Side-chain requirements of a minibinder for an OmpA-like domain

A protein surface that mixes nonpolar and charged side chains poses a double problem: a binder must cover the greasy patches while compensating any charge that it strips of water. Such a surface was presented by the helices, strand and loops of an OmpA-like domain-containing protein from Burkholderiales. All structures and changes in binding described here were computed, and none was measured.

Target sequence: MHAQTHTLLTREQQLHASGECDDDGRPLARQVFFEPDNWLVPESYDDLLAAHAAWLADRPEQRVLVSGHSYGTGSHRFFWLMGDRRAMAVRSALIKAGAGCKQVLIQSRGAARPLIELAGEEVAQYRRRVTLDYLDARIETTPPVPPEGSAAWWRSVFGSGGKARLPADRPATQAG

Starting binder, 67 residues: MLSLEEFKALYTDEQLHVLYRAFSDYWWFKDASVKEAVKWAAKEFGIDYDNLYEYVKYEDPDTFAEE

Here is the predicted structure of the unmutated complex.
């Protein structure tokens, strides 16, 4: 076990397990980890996500960016879609727990933004995650979340779709 | 207008996801109404407005609960 891997996993796991919050009651744990090839939110995160949602519900001007991540060696588009599905699942959980639909923005980073630039299979669990990043209320305009692209980018992805299905990554029903 | 199942059968899962995300990004960043965002996305992809509306409502019903 690598020391960096153990330290990162332990800290986030400790924050999740403790339920520790800041002075305003907002949880300090900001990551949800996923099983391989899966975007079903593990039930162990229900209390964490409910706490984030309650904090947001009391503060309608606050917004959170939910970023999905994946890991693997394969199609960029395949891992982008995996990250996006994970982000959508966490967004759905937050809204169902009381967050406003305009408070939760999603994006996907695919496999491109590891938590730490480490090689090897032992860090894969850090990459199979969703991160919650609060957009500070002092930012009167929502900072531009870099969209995955412009309208042209969306059209480009749409037109090339269908080459790589995600057969292994759809074991659970996430439709509402 | 196609049924939801007939509409979804025209596209791959990746394409369907892109349609939703393009709608959602426009709705969020332009502070648009649901109808305005669907209209924009329908035009951008050359897709029937009513079919796209029902599809994105299916994907994100909570956003549509507020109209």
């Amino acid at each position: 076990m690598h020391a960096q891997t153990h330290t990162l996993l332990t800290r986030e796991q400790q924050l999740h397990a403790s339920g520790e919050c800041d002075d305003d009651g907002r949880p300090l744990a900001r990551q949800v980890f996923f099983e391989p090839d899966n975007w079903l939110v593990p039930e162990s995160y229900d209390d964490l996500l409910a706490a984030h949602a309650a904090w947001l519900a009391d503060r309608p001007e606050q917004r959170v960016l939910v970023s999905g991540h994946s890991y693997g060696t394969g199609s960029h588009r395949f891992f982008w879609l995996m990250g996006d599905r994970r982000a959508m699942a966490v967004r759905s959980a937050l809204i169902k727990a009381g967050a406003g639909c305009k408070q939760v923005l999603i994006q996907s980073r695919g496999a491109a933004r590891p938590l730490i630039e480490l090689a090897g299979e032992e860090v894969a669990q850090y990459r199979r995650r969703v991160t919650l990043d609060y957009l500070d209320a002092r930012i009167e305009t929502t900072p531009p979340v870099p969209p995955e692209g412009s309208a042209a980018w969306w059209r480009s992805v749409f037109g090339s779709g269908g080459k790589a299905r995600l057969p292994a990554d759809r074991p659970a029903t996430q439709a509402g | 207008m196609l049924s939801l199942e007939e509409f979804k059968a025209l596209y791959t899962d990746e394409q369907l996801h892109v349609l939703y995300r393009a709608f959602s990004d426009y709705w969020w960043f332009k502070d648009a109404s649901v109808k305005e965002a669907v209209k924009w996305a329908a035009k951008e992809f050359g897709i029937d407005y009513d079919n796209l509306y029902e599809y994105v409502k299916y994907e994100d019903p909570d956003t549509f609960a507020e109209e």

The starting design could not be placed on the target with confidence. Each variant was made from, and compared with, the best design so far.

(1) Our model estimated that Arg21Lys with Trp27Gln diminished binding. These changes in the binder's second helix exchanged one cation for another and replaced an aromatic ring with an amide. Neither design had a reliable pose, so contacts could not explain the result.

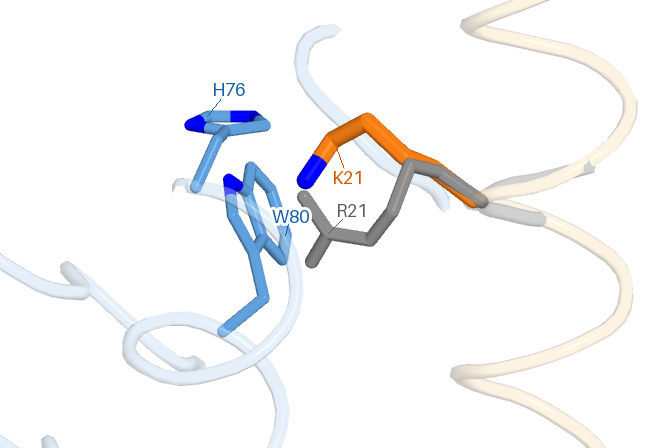
Arg21Lys near target His76 and Trp80, with the old binder laid onto the new pose; old side chains are gray, new ones orange and target residues blue. Each close-up shows one of several predicted models, with close polar atoms joined by dashes; a bond that most other predictions lack is treated as absent in the text.

(2) With Ala32Glu, recognition of the target was predicted to continue about unaltered. The new carboxylate, in a binder loop, only grazed target Lys102, and the starting design was retained.

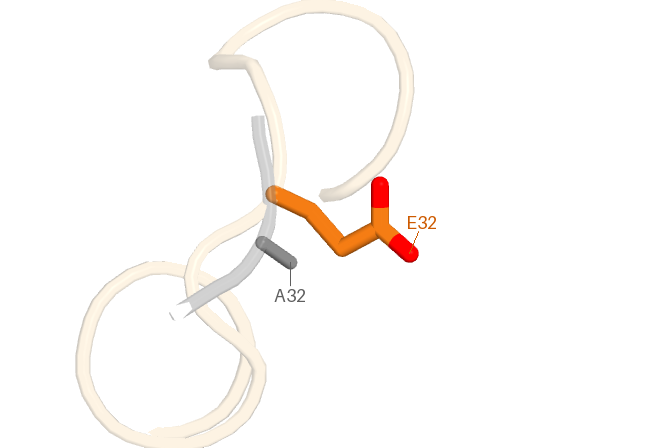
Ala32Glu, with no target residue close enough to be drawn.

(3) Leu19His with Trp28Ala was expected to weaken the complex. Both changes removed nonpolar surface from the second helix, but with no dependable pose before or after, the cause remained open.

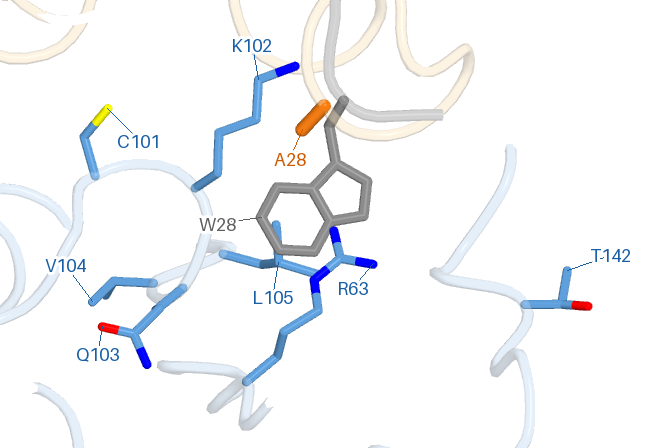
Trp28Ala beside target Arg63, Lys102, Val104 and Leu105.

(4) The Ser24Tyr, Ala65Arg variant was predicted to bind more tightly than the starting design, and both changes were carried forward. A defined pose emerged, in which Tyr24, on the second helix, lay against target Arg91 and Ile106 and hydrogen-bonded to the backbone of Val104 and Ile106. Tyrosine can reach a strand's exposed backbone with its hydroxyl while its ring covers neighbouring side chains. Arg65, in the fifth helix, made no lasting contact, although neither change was tested alone.

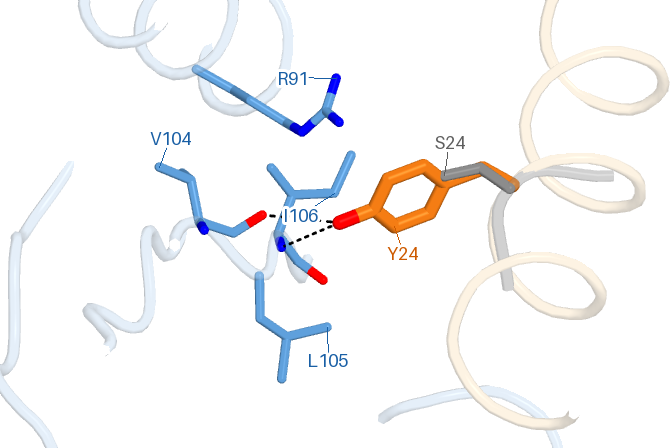
Ser24Tyr beside target Arg91, Val104, Leu105 and Ile106.

(5) His17Phe with Lys30Arg was expected to lower affinity, and the pose became uncertain. On the second helix, His17 had rested against target Trp80, Leu81, Asp84 and Met88 and hydrogen-bonded to Asp84, whereas Lys30 had only brushed Glu148. Phenylalanine cannot supply that bond, a plausible but unisolated cause.

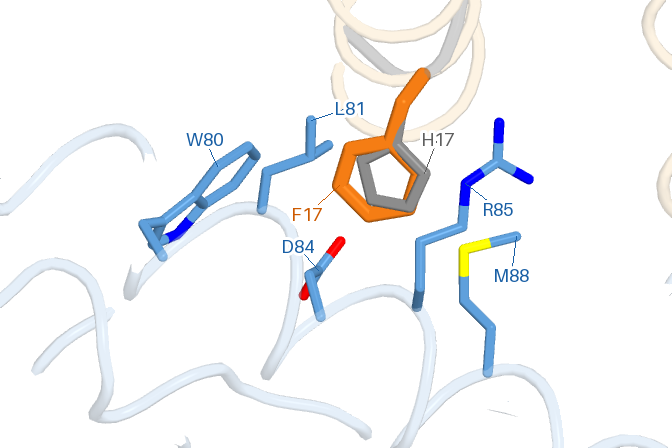
His17Phe laid onto the earlier pose, beside target Trp80, Leu81, Asp84, Arg85 and Met88.

(6) The binder bearing Tyr20Trp was modelled to engage the target far more tightly, and became the best design so far. In the second helix, Tyr20 had touched target Met88; the larger indole spanned Met88 and Ile106, probably filling a nonpolar space between helix and strand. Binder Tyr24 gained contact with Leu105 and Asp62 formed a salt bridge with Lys96, while His17 left Trp80 and Met88, and Arg21 left Trp154.

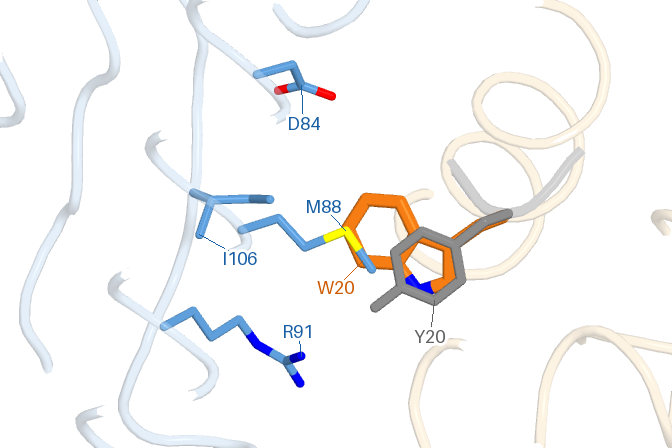
Tyr20Trp beside target Asp84, Met88, Arg91 and Ile106.

(7) Our model estimated that Tyr24Leu with Glu59Arg greatly diminished binding. Leu24 touched target Met88 and Arg91 but gave up Leu105, Ile106 and the backbone hydrogen bonds, and binder Trp20 also lost Ile106. In the fourth helix, Arg59 lacked even the marginal contact of Glu59 with Met88. Detachment from the strand seemed the likelier explanation, though the charge reversal may have contributed.

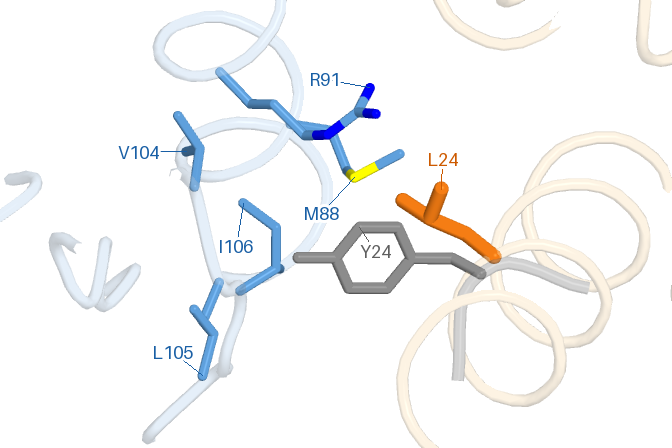
Tyr24Leu beside target Met88, Arg91 and Val104 to Ile106.

(8) With Asp25Tyr and Glu66Met, recognition was predicted to deteriorate. Tyr25, on the second helix, settled against target Trp154, which the aspartate had scarcely reached, and Met66 kept the contact of the binder's tail with Cys101. Binder Arg21 regained Trp154, while Tyr24 lost Leu105. These contacts offered no clear explanation, and added nonpolar surface was evidently insufficient.

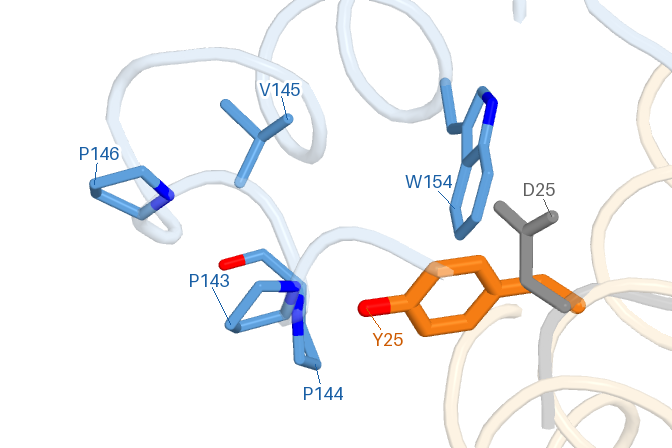
Asp25Tyr beside target Pro143 to Pro146 and Trp154.

(9) Glu59Asp with Asp60Val was expected to weaken the complex. Asp60, in a binder loop, had formed a salt bridge with target Arg91, which valine could not replace, and the shorter Asp59 no longer brushed Met88. Other contacts were reshuffled, including the loss of binder Asp62 from Ile95, but the missing ion pair was the simplest interpretation.

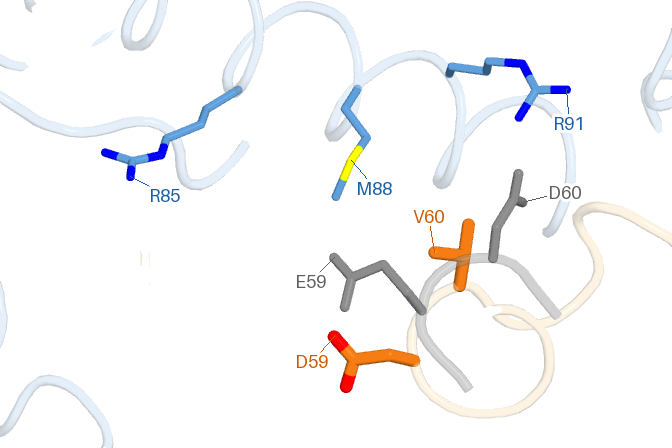
Glu59Asp and Asp60Val near target Arg85, Met88 and Arg91.

(10) The Asp13Ser, Arg21Ser variant was predicted to bind far less tightly, and had no trustworthy pose. Asp13, early in the second helix, had made no persistent contact. Arg21 had lain against target Asp84 and Ile106, forming a salt bridge with the former and a hydrogen bond to the backbone of the latter. Serine has neither the reach nor the charge for this, which pointed to position 21 without isolating it.

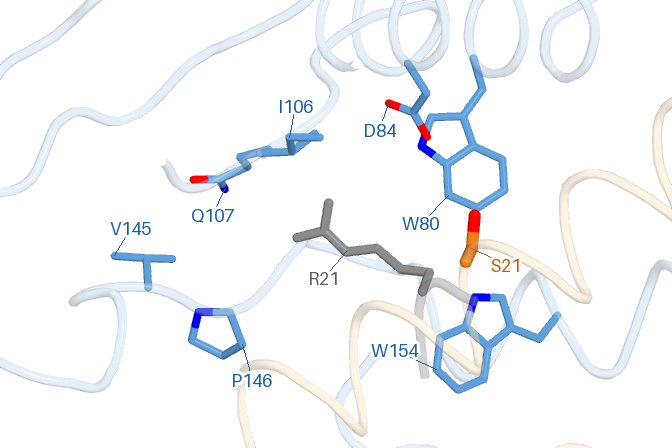
Arg21Ser beside target Trp80, Asp84, Ile106 and Trp154.

(11) Trp28Met with Asp62Tyr was expected to raise affinity, and both changes were kept. The slimmer Met28 retained target Lys102 and Leu105 while releasing Arg63 and Val104. In the fifth helix, Tyr62 kept Ile95 and exchanged the salt bridge with Lys96 for packing against it, perhaps along the lysine's hydrocarbon stem. Binder Arg21 gained Trp154 but lost its bond to the Ile106 backbone, and Tyr24 lost Leu105. The benefit could not be apportioned between the changes.

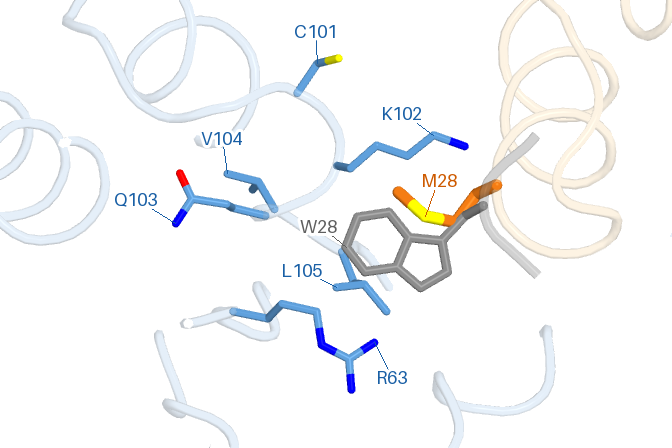
Trp28Met beside target Arg63, Lys102, Val104 and Leu105.

(12) The binder bearing Trp20Glu and Phe29Leu was modelled to engage the target far less tightly. Trp20 had covered target Met88 and Ile106, and Phe29, also on the second helix, had touched Pro146; neither replacement held a contact. A carboxylate is costly to bury and presumably suited the nonpolar patch poorly, although the lost phenyl ring may also have mattered.

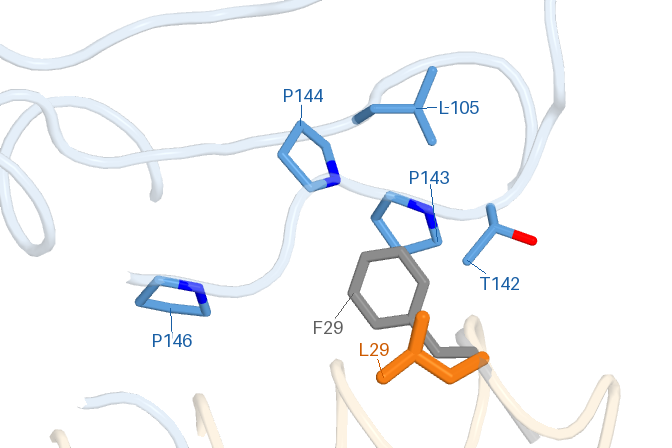
Phe29Leu near target Leu105, Pro143, Pro144 and Pro146.

(13) Our model estimated that Tyr11Gln with Trp20Ile greatly diminished binding. The binder adopted a different pose, in which loop residue 11 had lost target Phe158 and Ile20 held neither Met88 nor Ile106. Together with the other variants at position 20, this suggested a need for a broad ring beyond mere hydrophobicity, with the caveat that Tyr11 was removed simultaneously.

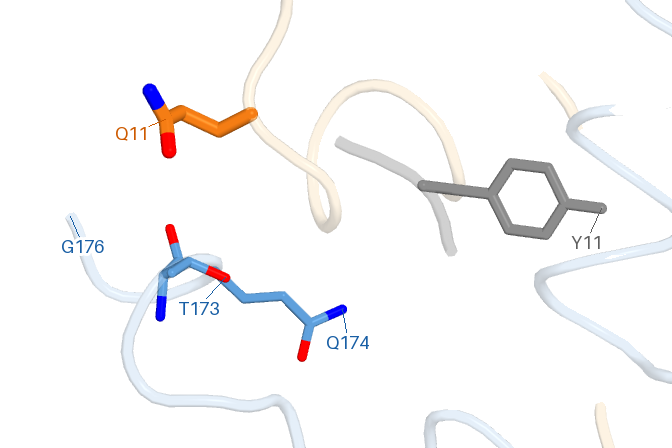
Tyr11Gln near target Thr173, Gln174 and Gly176, with the old binder laid onto the new pose.

(14) With Arg21Glu and Glu66Ile, recognition was predicted to deteriorate sharply. Ile66 still touched target Cys101, but Glu21 placed a negative charge near Asp84, the arginine's former partner. The pose shifted: Glu21 paired with target Arg109 and hydrogen-bonded to Trp154, and binder Glu14, His17 and Val18 came against Trp80. The Glu14 salt bridge to target Arg77 was lost, as were the contacts of Asp13 and His17 with Arg85. The new interactions apparently did not offset the repulsion and displacement.

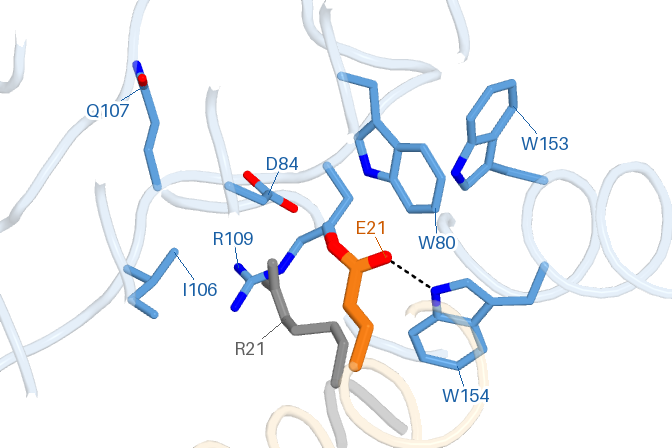
Arg21Glu beside target Trp80, Asp84, Ile106, Arg109 and Trp154.

(15) Ala22Asn with Tyr24Lys was expected to weaken the complex greatly, and no reliable pose remained. Ala22, on the second helix, had touched target Trp154, while Tyr24 had packed against Arg91 and Ile106 and bonded to the Ile106 backbone. A polar amide against an indole, or a cation beside an arginine, could each have been unfavorable.

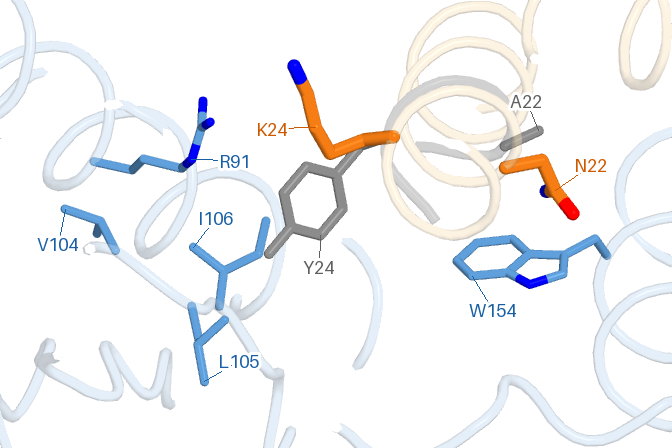
Ala22Asn and Tyr24Lys beside target Arg91, Ile106 and Trp154.

(16) The Leu10Val, Glu44Ala variant was predicted to bind about as well as the best design so far, and was not adopted. Position 10, in the first helix, held no target contact with either residue. Ala44, in the third, gave up a salt bridge with target Arg155, which therefore seemed dispensable, perhaps because water competed for it.

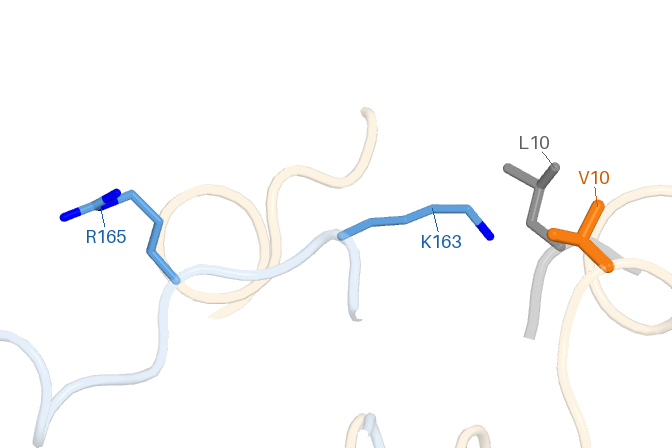
Leu10Val near target Lys163 and Arg165.

(17) Ala22Val with Trp27Tyr was expected to raise affinity, and both changes were kept. Val22 offered target Trp154 a larger nonpolar group, and Tyr27 preserved the tryptophan's packing on Cys101 and Lys102 and its main-chain hydrogen bond to Lys102. Binder Val18 gained Trp153 and the Ala32 backbone bonded to Lys102, while Arg21 left Trp154. A closer fit was plausible, but neither change could be credited alone.

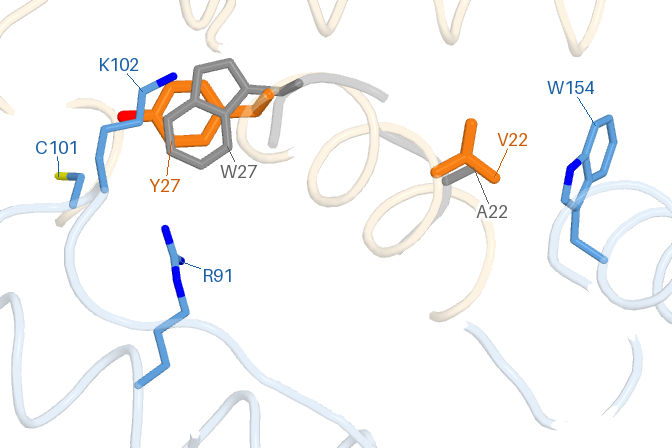
Ala22Val and Trp27Tyr beside target Arg91, Cys101, Lys102 and Trp154.

This last variant was the best overall, with a confidently modelled interface and far better predicted binding than the start. It carried Tyr20Trp, Ala22Val, Ser24Tyr, Trp27Tyr, Trp28Met, Asp62Tyr and Ala65Arg.

Final binder: MLSLEEFKALYTDEQLHVLWRVFYDYYMFKDASVKEAVKWAAKEFGIDYDNLYEYVKYEDPYTFREE

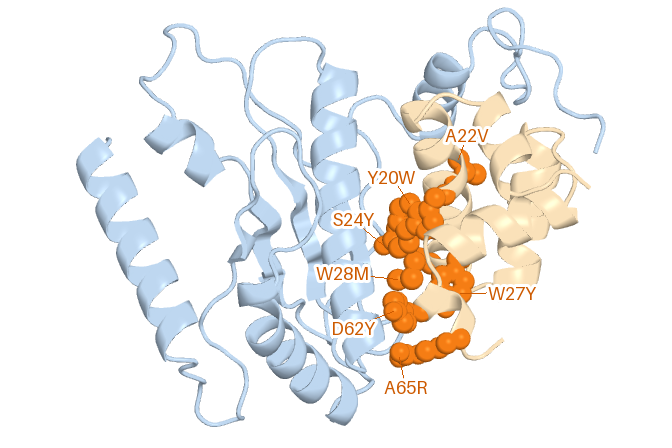
The final complex, with the target pale blue, the binder pale orange and side chains that differ from the start as orange spheres.

The predictions favored an interface carried by the binder's second helix. Its centre called for a broad aromatic at position 20 over target Met88 and Ile106, where tryptophan gave the only gain traced to a single change. Paired changes supported tyrosine at 24 to bond with the strand backbone, and histidine at 17 and arginine at 21 to satisfy target Asp84.

Around this centre, the favored design placed nonpolar or aromatic binder residues 11, 18, 19, 22 and 45 against the target patch formed by Trp153, Trp154, Val157 and Phe158. Binder Tyr27 and Met28 covered target Cys101, Lys102 and Leu105, and Tyr62 covered Ile95 and Lys96. Acidic binder residues 14, 31 and 60 met target Arg77, Lys102 and Arg91 respectively, though of these only position 60 was varied.

The predictions argued against losing the ring at 20 or 24, replacing the arginine at 21, especially with an acid facing Asp84, and removing the polar groups at 17 or 60. Contacts mattered unequally: an added aromatic contact at 25 accompanied weaker predicted binding, whereas the salt bridge at 44 was lost at little apparent cost.